# Side-chain variants of a minibinder against a DUF402 protein

The target is a DUF402 domain-containing protein from Actinomycetes.

Target sequence: MPNPELACTPDWRRTGNSYFPVAAMVDGQWWVLRINCFPDHALWTLFVNGEPRFDIDDTPPSWGKPSDPSAPLLDQQAAWEALGPVRDLVAYGSEVGDPCDNPFCCG

Starting binder sequence: SPVDALIRAKLRGFRSFFLGAVEELKILGSEELERALRQFAKDVHAAAVKYAGLDLSDPRAIEELLRQMEGVERQMEEIKRIIKRNQ

Structure prediction before any mutation:
Amino acid sequence: MPNPELACTPDWRRTGNSYFPVAAMVDGQWWVLRINCFPDHALWTLFVNGEPRFDIDDTPPSWGKPSDPSAPLLDQQAAWEALGPVRDLVAYGSEVGDPCDNPFCCG
Amino acid sequence: SPVDALIRAKLRGFRSFFLGAVEELKILGSEELERALRQFAKDVHAAAVKYAGLDLSDPRAIEELLRQMEGVERQMEEIKRIIKRNQ
Repeated sequence: MPNPELACTPDWRRTGNSYFPVAAMVDGQWWVLRINCFPDHALWTLFVNGEPRFDIDDTPPSWGKPSDPSAPLLDQQAAWEALGPVRDLVAYGSEVGDPCDNPFCCG
Repeated sequence: SPVDALIRAKLRGFRSFFLGAVEELKILGSEELERALRQFAKDVHAAAVKYAGLDLSDPRAIEELLRQMEGVERQMEEIKRIIKRNQ
């Protein structure tokens, strides 16, 4: 089954980080969404415990609107734990050792 | 939500247009087109970030974003004119 995460209903929480604005604890693993340099790249990339899963233009209905400002804010410790594995992966492509430096998107 | 779907559709349209216009820039090499596309990309990105943090229960925030996106739509039409006169 490709991308089984799309069928889940994560409890998205705000992280307070502008590059990785939401995270959810799902079955013992932190899911994190990175906001990318749209429109050059898809708007989101999903990471699970720091491992890149796939790029997303439109989040599925089962996820609701993950970055809803009414969603709860993670406490500082939880946010630190969720974001630790992705801390250095801000630039699109950094997860595969090829960080984008295109002046249209990441310059 | 119908408003959410509308905004998502507009963002998809902006991305599709942008990617096509970048291909035209590669062909034409126009400085005018390049400057217009850089500004368009920045404004589209700003709209997408605003959408990501948008409170869908806040009608004033929605109205503001839609107005911002109308500005982006006007940039799209100007870029089409730039492409046409540089062909």

Every structure and binding outcome described here is computed, not measured.

## The central contacts and their flanks

The starting design serves as the running best, and the first variant carries R15→G in binder helix 1. R15 lies against target F38, P39 and H41, hydrogen-bonds to the P39 backbone and forms a salt bridge with D57. For this variant, the interface is predicted to bind far worse. Glycine only grazes target P39, and binder R8 and L54 lose hydrogen bonds elsewhere. The arginine probably anchors the helix by combining nonpolar packing with charge pairing.

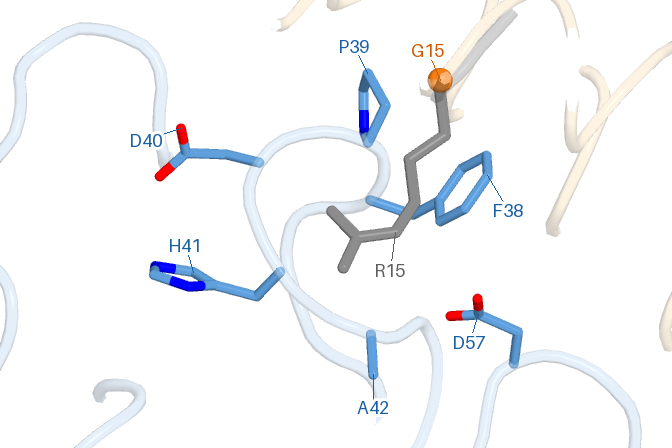
R15→G beside target F38, P39, H41 and D57, with the old side chain gray, the new residue orange and target residues blue. The close-ups each come from a single predicted structure, whose polar contacts are dashed; only those that persist from model to model count as bonds in the text.

V44→L changes a helix 2 residue that rests on target F38 and P39. Here the computed call is that binding is sharply down. Leucine reaches the same residues, but binder L11 leaves target F38, and the backbones of binder A52 and L54 lose hydrogen bonds to target S67 and K65, respectively. The longer side chain may prop the two surfaces apart.

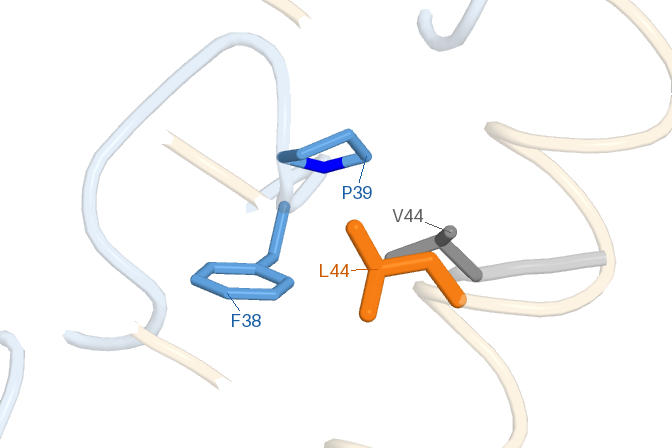
V44→L with target F38 and P39.

E34→K reverses the charge of a helix 2 residue that only brushes target F104. When it is introduced into the running best, predicted binding is weakened. The lysine makes fuller contact with target F104, so the contacts do not explain the loss.

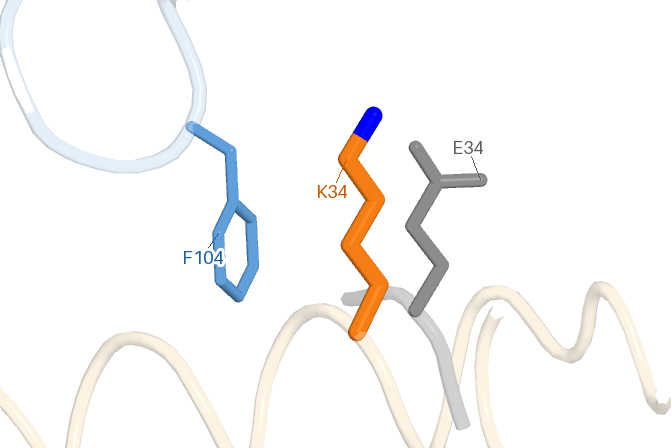
E34→K next to target F104.

The next variant combines R12→V, L37→F and V49→K. In helix 1, R12 forms a salt bridge with target D58; in helix 2, L37 leans on target F104 and V49 skims target I35. The model's output is impaired binding. V12 has only marginal contact with target D57 and D58, F37 finds no stable partner, and K49 still skims I35. Binder F18 also leaves target F104. Both the missing salt bridge and the disturbed packing could contribute, but their effects cannot be separated.

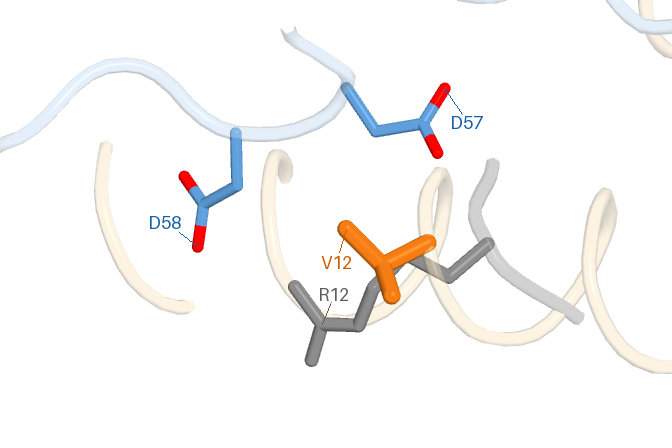
R12→V with target D57 and D58.

R15→A puts a methyl group in place of the side chain that spans target F38, P39, H41 and D57. Engineered into the running best, it is expected to loosen binding greatly. Alanine keeps only the F38 contact. Binder H45 and A48 pick up target I35 and L43, respectively, while binder Y51 and A52 lose backbone hydrogen bonds. Since alanine suits a helix well, the losses with both alanine and glycine point to the missing arginine side chain more than to helix flexibility.

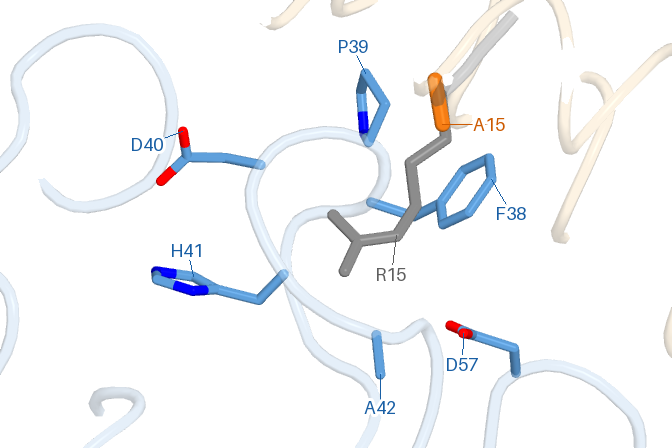
R15→A among target F38, P39, H41 and D57.

## Around target F38, D57 and D58

A48→L enlarges a helix 2 residue that sits against target F38. This variant's interface is predicted to bind much more weakly. Leucine meets target I35 instead, and the binder shifts. Binder R15 gains a salt bridge with target D40 but loses its hydrogen bond to the P39 backbone, and binder L11 comes off F38. There seems to be too little room for leucine in the original arrangement.

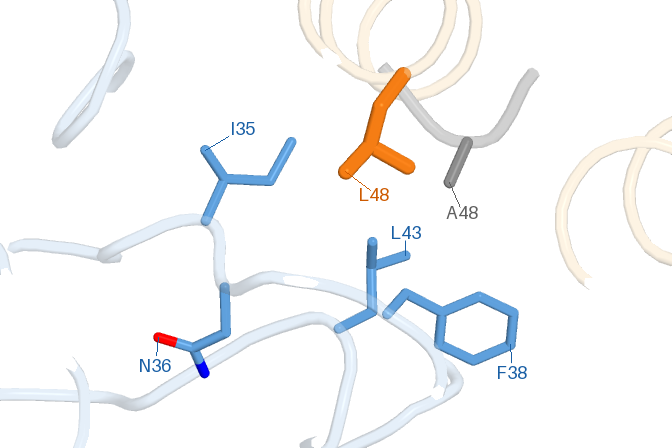
A48→L with target I35, N36, F38 and L43.

R12→K exchanges the binder arginine paired with target D58 for another basic residue. The call for this mutation is that predicted binding is about flat, and it is not carried forward. Lysine keeps the salt bridge and also lies against D58, although binder F18 loses contact with target D40. Either positive side chain appears able to serve here.

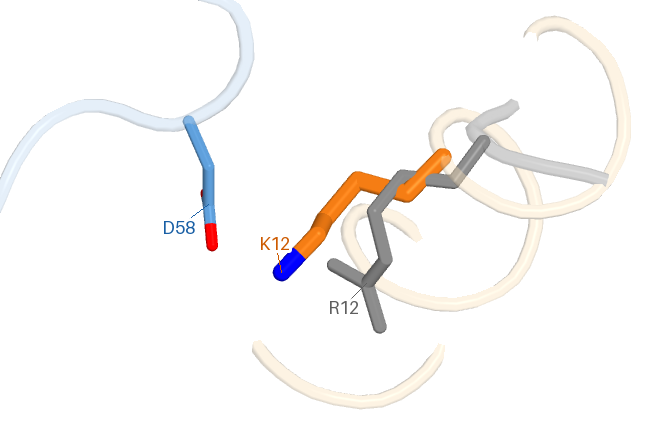
R12→K beside target D58.

R15→Y, L25→M and Y51→Q come together. Binder R15 engages target F38, P39, H41 and D57, L25 in helix 1 touches target F104, and Y51 in helix 2 holds target K65 through packing and a backbone hydrogen bond. With these introduced into the running best, modelled binding is severely weakened. No reliable bound arrangement emerges, so there are no new contacts to read. Losing R15 is a plausible cause, given the single mutations there, but the other changes may share the blame.

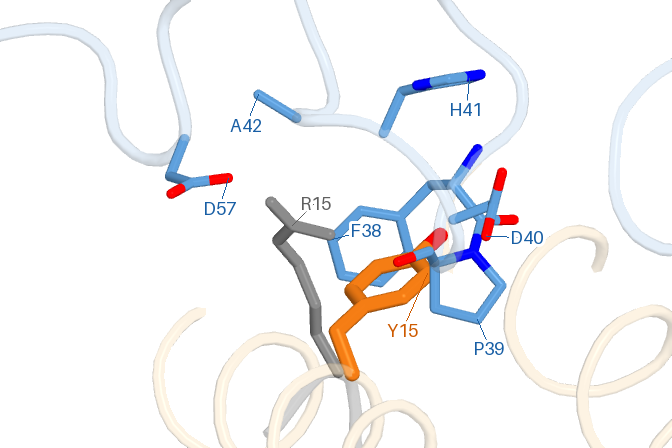
R15→Y near target F38, P39, H41 and D57, with the variant overlaid on the running best's pose.

Another combination is R15→F, L37→V and R38→W. Besides the R15 contacts, it alters binder L37, which meets target F104, and binder R38, which lies along target P103 and F104. The model returns heavily impaired binding. Again the binder cannot be placed with any certainty. Phenylalanine cannot form a salt bridge with target D57, which may matter, though this variant isolates none of its mutations.

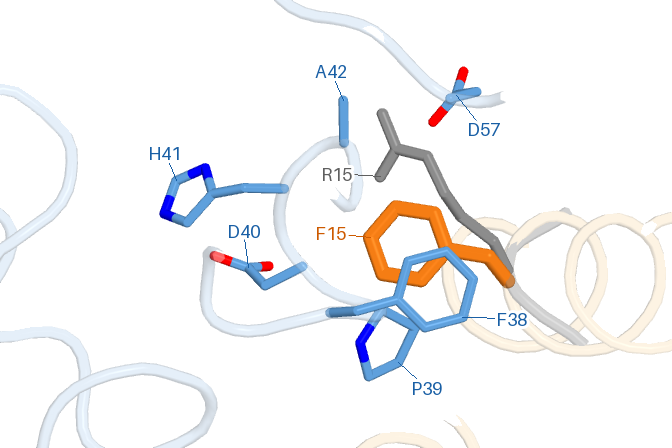
R15→F near target F38, P39, H41 and D57, with the variant superimposed on the running best's pose.

## Helix 1 and the target's aspartates

F18→W enlarges a helix 1 ring that contacts target P39, D40 and F104. Built into the running best, which is still the starting design, it is predicted to tighten binding. Tryptophan touches the same residues, so the gain has no obvious new partner behind it; the broader ring may simply cover them more fully. This variant becomes the running best.

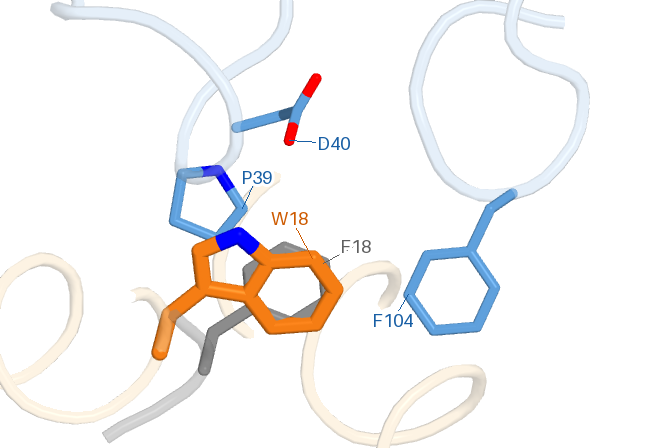
F18→W with target P39, D40 and F104.

The next variant carries R15→H, W18→Y and A52→T. Binder R15 now hydrogen-bonds to the target D40 backbone in addition to its earlier contacts, and W18 covers target P39, D40 and F104. A52 in helix 2 touches target W44 and makes backbone hydrogen bonds to target K65 and S67. For this variant, the interface is computed to bind worse.

H15 still meets target F38 and P39, but trades the D57 salt bridge for a hydrogen bond and no longer bonds to the target backbone. Y18 hydrogen-bonds to target D40 and gives up F104, while T52 adds target I35. The helix 1 losses may outweigh the added contacts, though no single mutation can be held responsible.

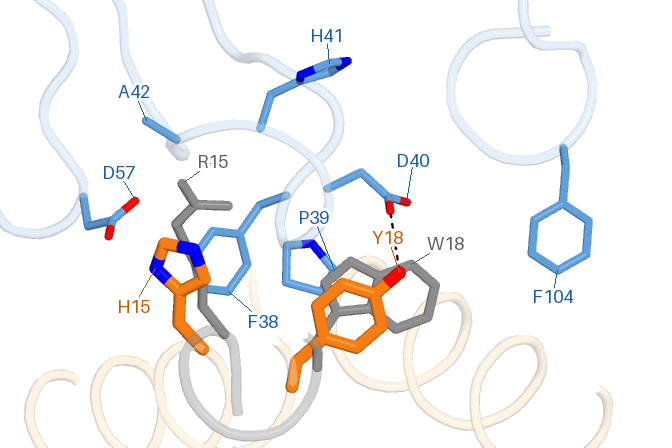
R15→H and W18→Y with target F38, P39, D40, D57 and F104.

R8→E reverses a charge early in helix 1. In the running best, R8 forms a salt bridge with target D58 and hydrogen-bonds to the T59 side chain and the T59 and G64 backbones. The predicted call is that binding is down. Glutamate sits close to the equally negative D58, and a new salt bridge between binder D4 and target K65 apparently does not compensate. Repulsion and the lost hydrogen bonds are the likely reasons.

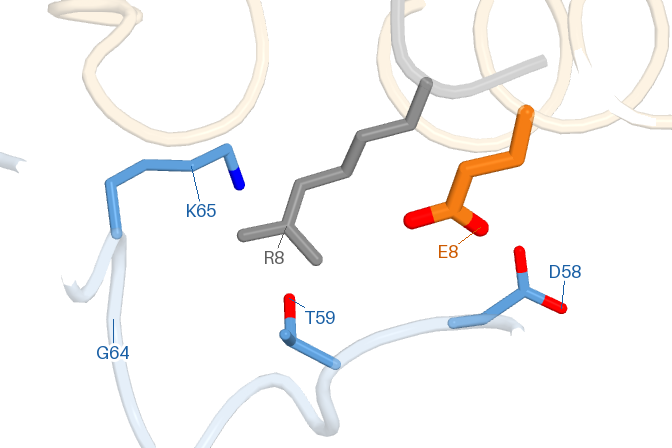
R8→E with target D58, T59, G64 and K65.

## Helix 2 and the target's nonpolar surface

A48→E places an acidic side chain where binder alanine meets target F38. When it is introduced into the running best, expected binding is greatly weakened. The prediction settles on no trustworthy placement for the binder. Together with the leucine result, this suggests a tight space, and burying a charge against an aromatic ring would probably add to the cost.

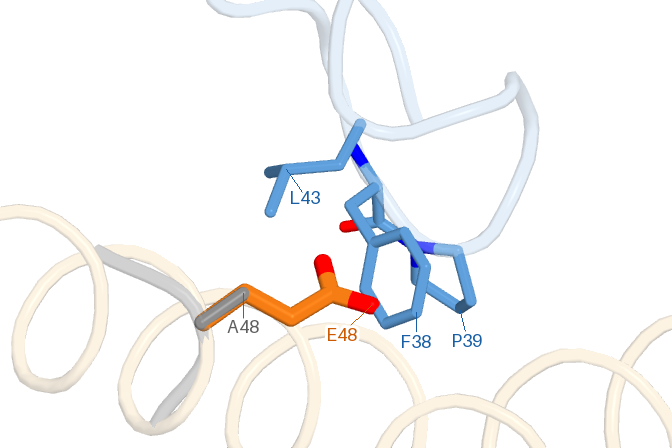
A48→E near target F38, P39 and L43, with the variant laid over the running best's pose.

V44→F puts a ring where binder valine contacts target F38 and P39. Model output for this mutation is strongly impaired binding. Phenylalanine keeps both partners and binder H45 gains packing against F38, but binder R8 loses its hydrogen bonds to target T59. As with leucine, extra bulk here seems to disturb contacts some distance away.

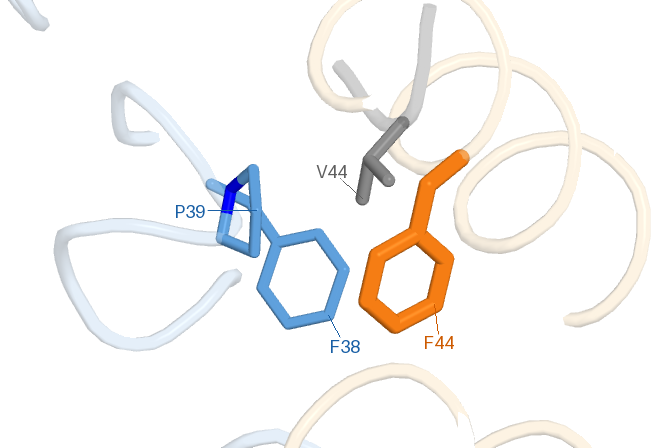
V44→F with target F38 and P39.

A52→V enlarges the binder residue that touches target W44 and bonds through its backbone to target K65 and S67. Engineered into the running best, it tightens predicted binding. Valine preserves those contacts and also reaches target I35, probably filling spare nonpolar space beside the strand residues I35 and W44. Threonine reaches I35 too, but its effect is obscured by the mutations that accompany it. The running best now carries F18→W and A52→V.

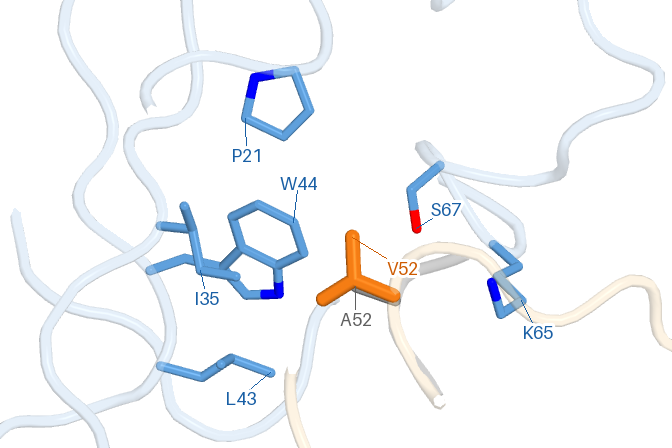
A52→V with target I35, W44, K65 and S67.

W18→F, R38→I and V44→A are made together. In the running best, binder W18 lies on target P39 and F104 and hydrogen-bonds to D40, binder R38 touches target F104, and binder V44 rests on target F38 and P39. For this variant, the interface is predicted to bind better, and it becomes the running best.

F18 contacts target P39, D40 and F104, I38 covers P103 and F104, and A44 touches only P39. Binder F14, V22 and A41 gain contacts with target F38, F104 and P39, respectively. A smaller residue at binder position 44 may let the helices settle closer, which would fit the leucine and phenylalanine results. No mutation is isolated, however, and the result does not show that phenylalanine beats tryptophan at position 18.

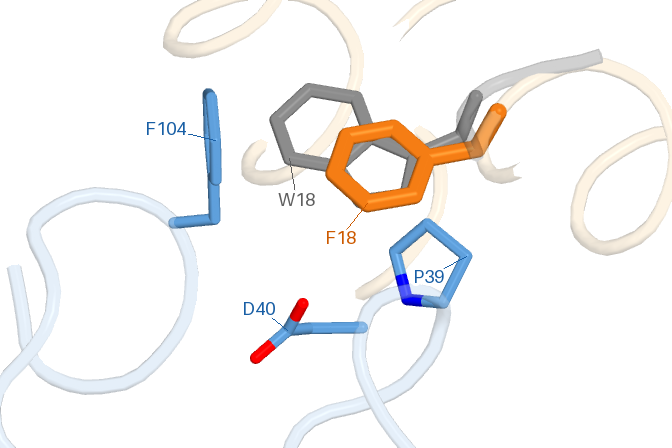
W18→F with target P39, D40 and F104.

## The interface as a whole

This last variant is the overall best, with a confidently modelled interface and far better predicted binding than the start. It carries R38→I, V44→A and A52→V, with position 18 back at phenylalanine.

Final binder sequence: SPVDALIRAKLRGFRSFFLGAVEELKILGSEELERALIQFAKDAHAAAVKYVGLDLSDPRAIEELLRQMEGVERQMEEIKRIIKRNQ

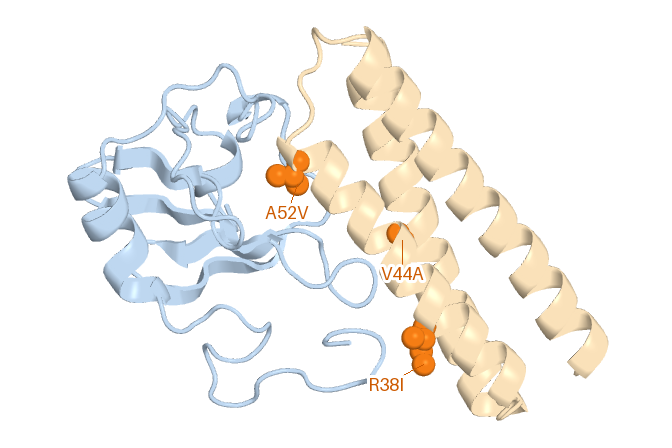
The final complex, with the target pale blue, the binder pale orange and the side chains that differ from the start as orange spheres.

The predictions favor a binder that surrounds target F38 and P39 closely and offers positive charge to target D57 and D58. On helix 1, that means arginine at position 15, where every variant with a replacement fares worse, along with arginine at 8 and either arginine or lysine at 12. Binder position 18 suits an aromatic ring spanning target P39 and F104, with tryptophan ahead of phenylalanine in the only direct comparison.

On helix 2, the predictions favor small residues at 44 and 48 and valine at 52, facing target I35 and W44. The best design also presents L37 and I38 to target F104, though neither position is tested alone. The changes to avoid are removing binder R15, placing an acid at 8, putting lysine at 34, adding bulk at 44, and introducing a large or acidic residue at 48.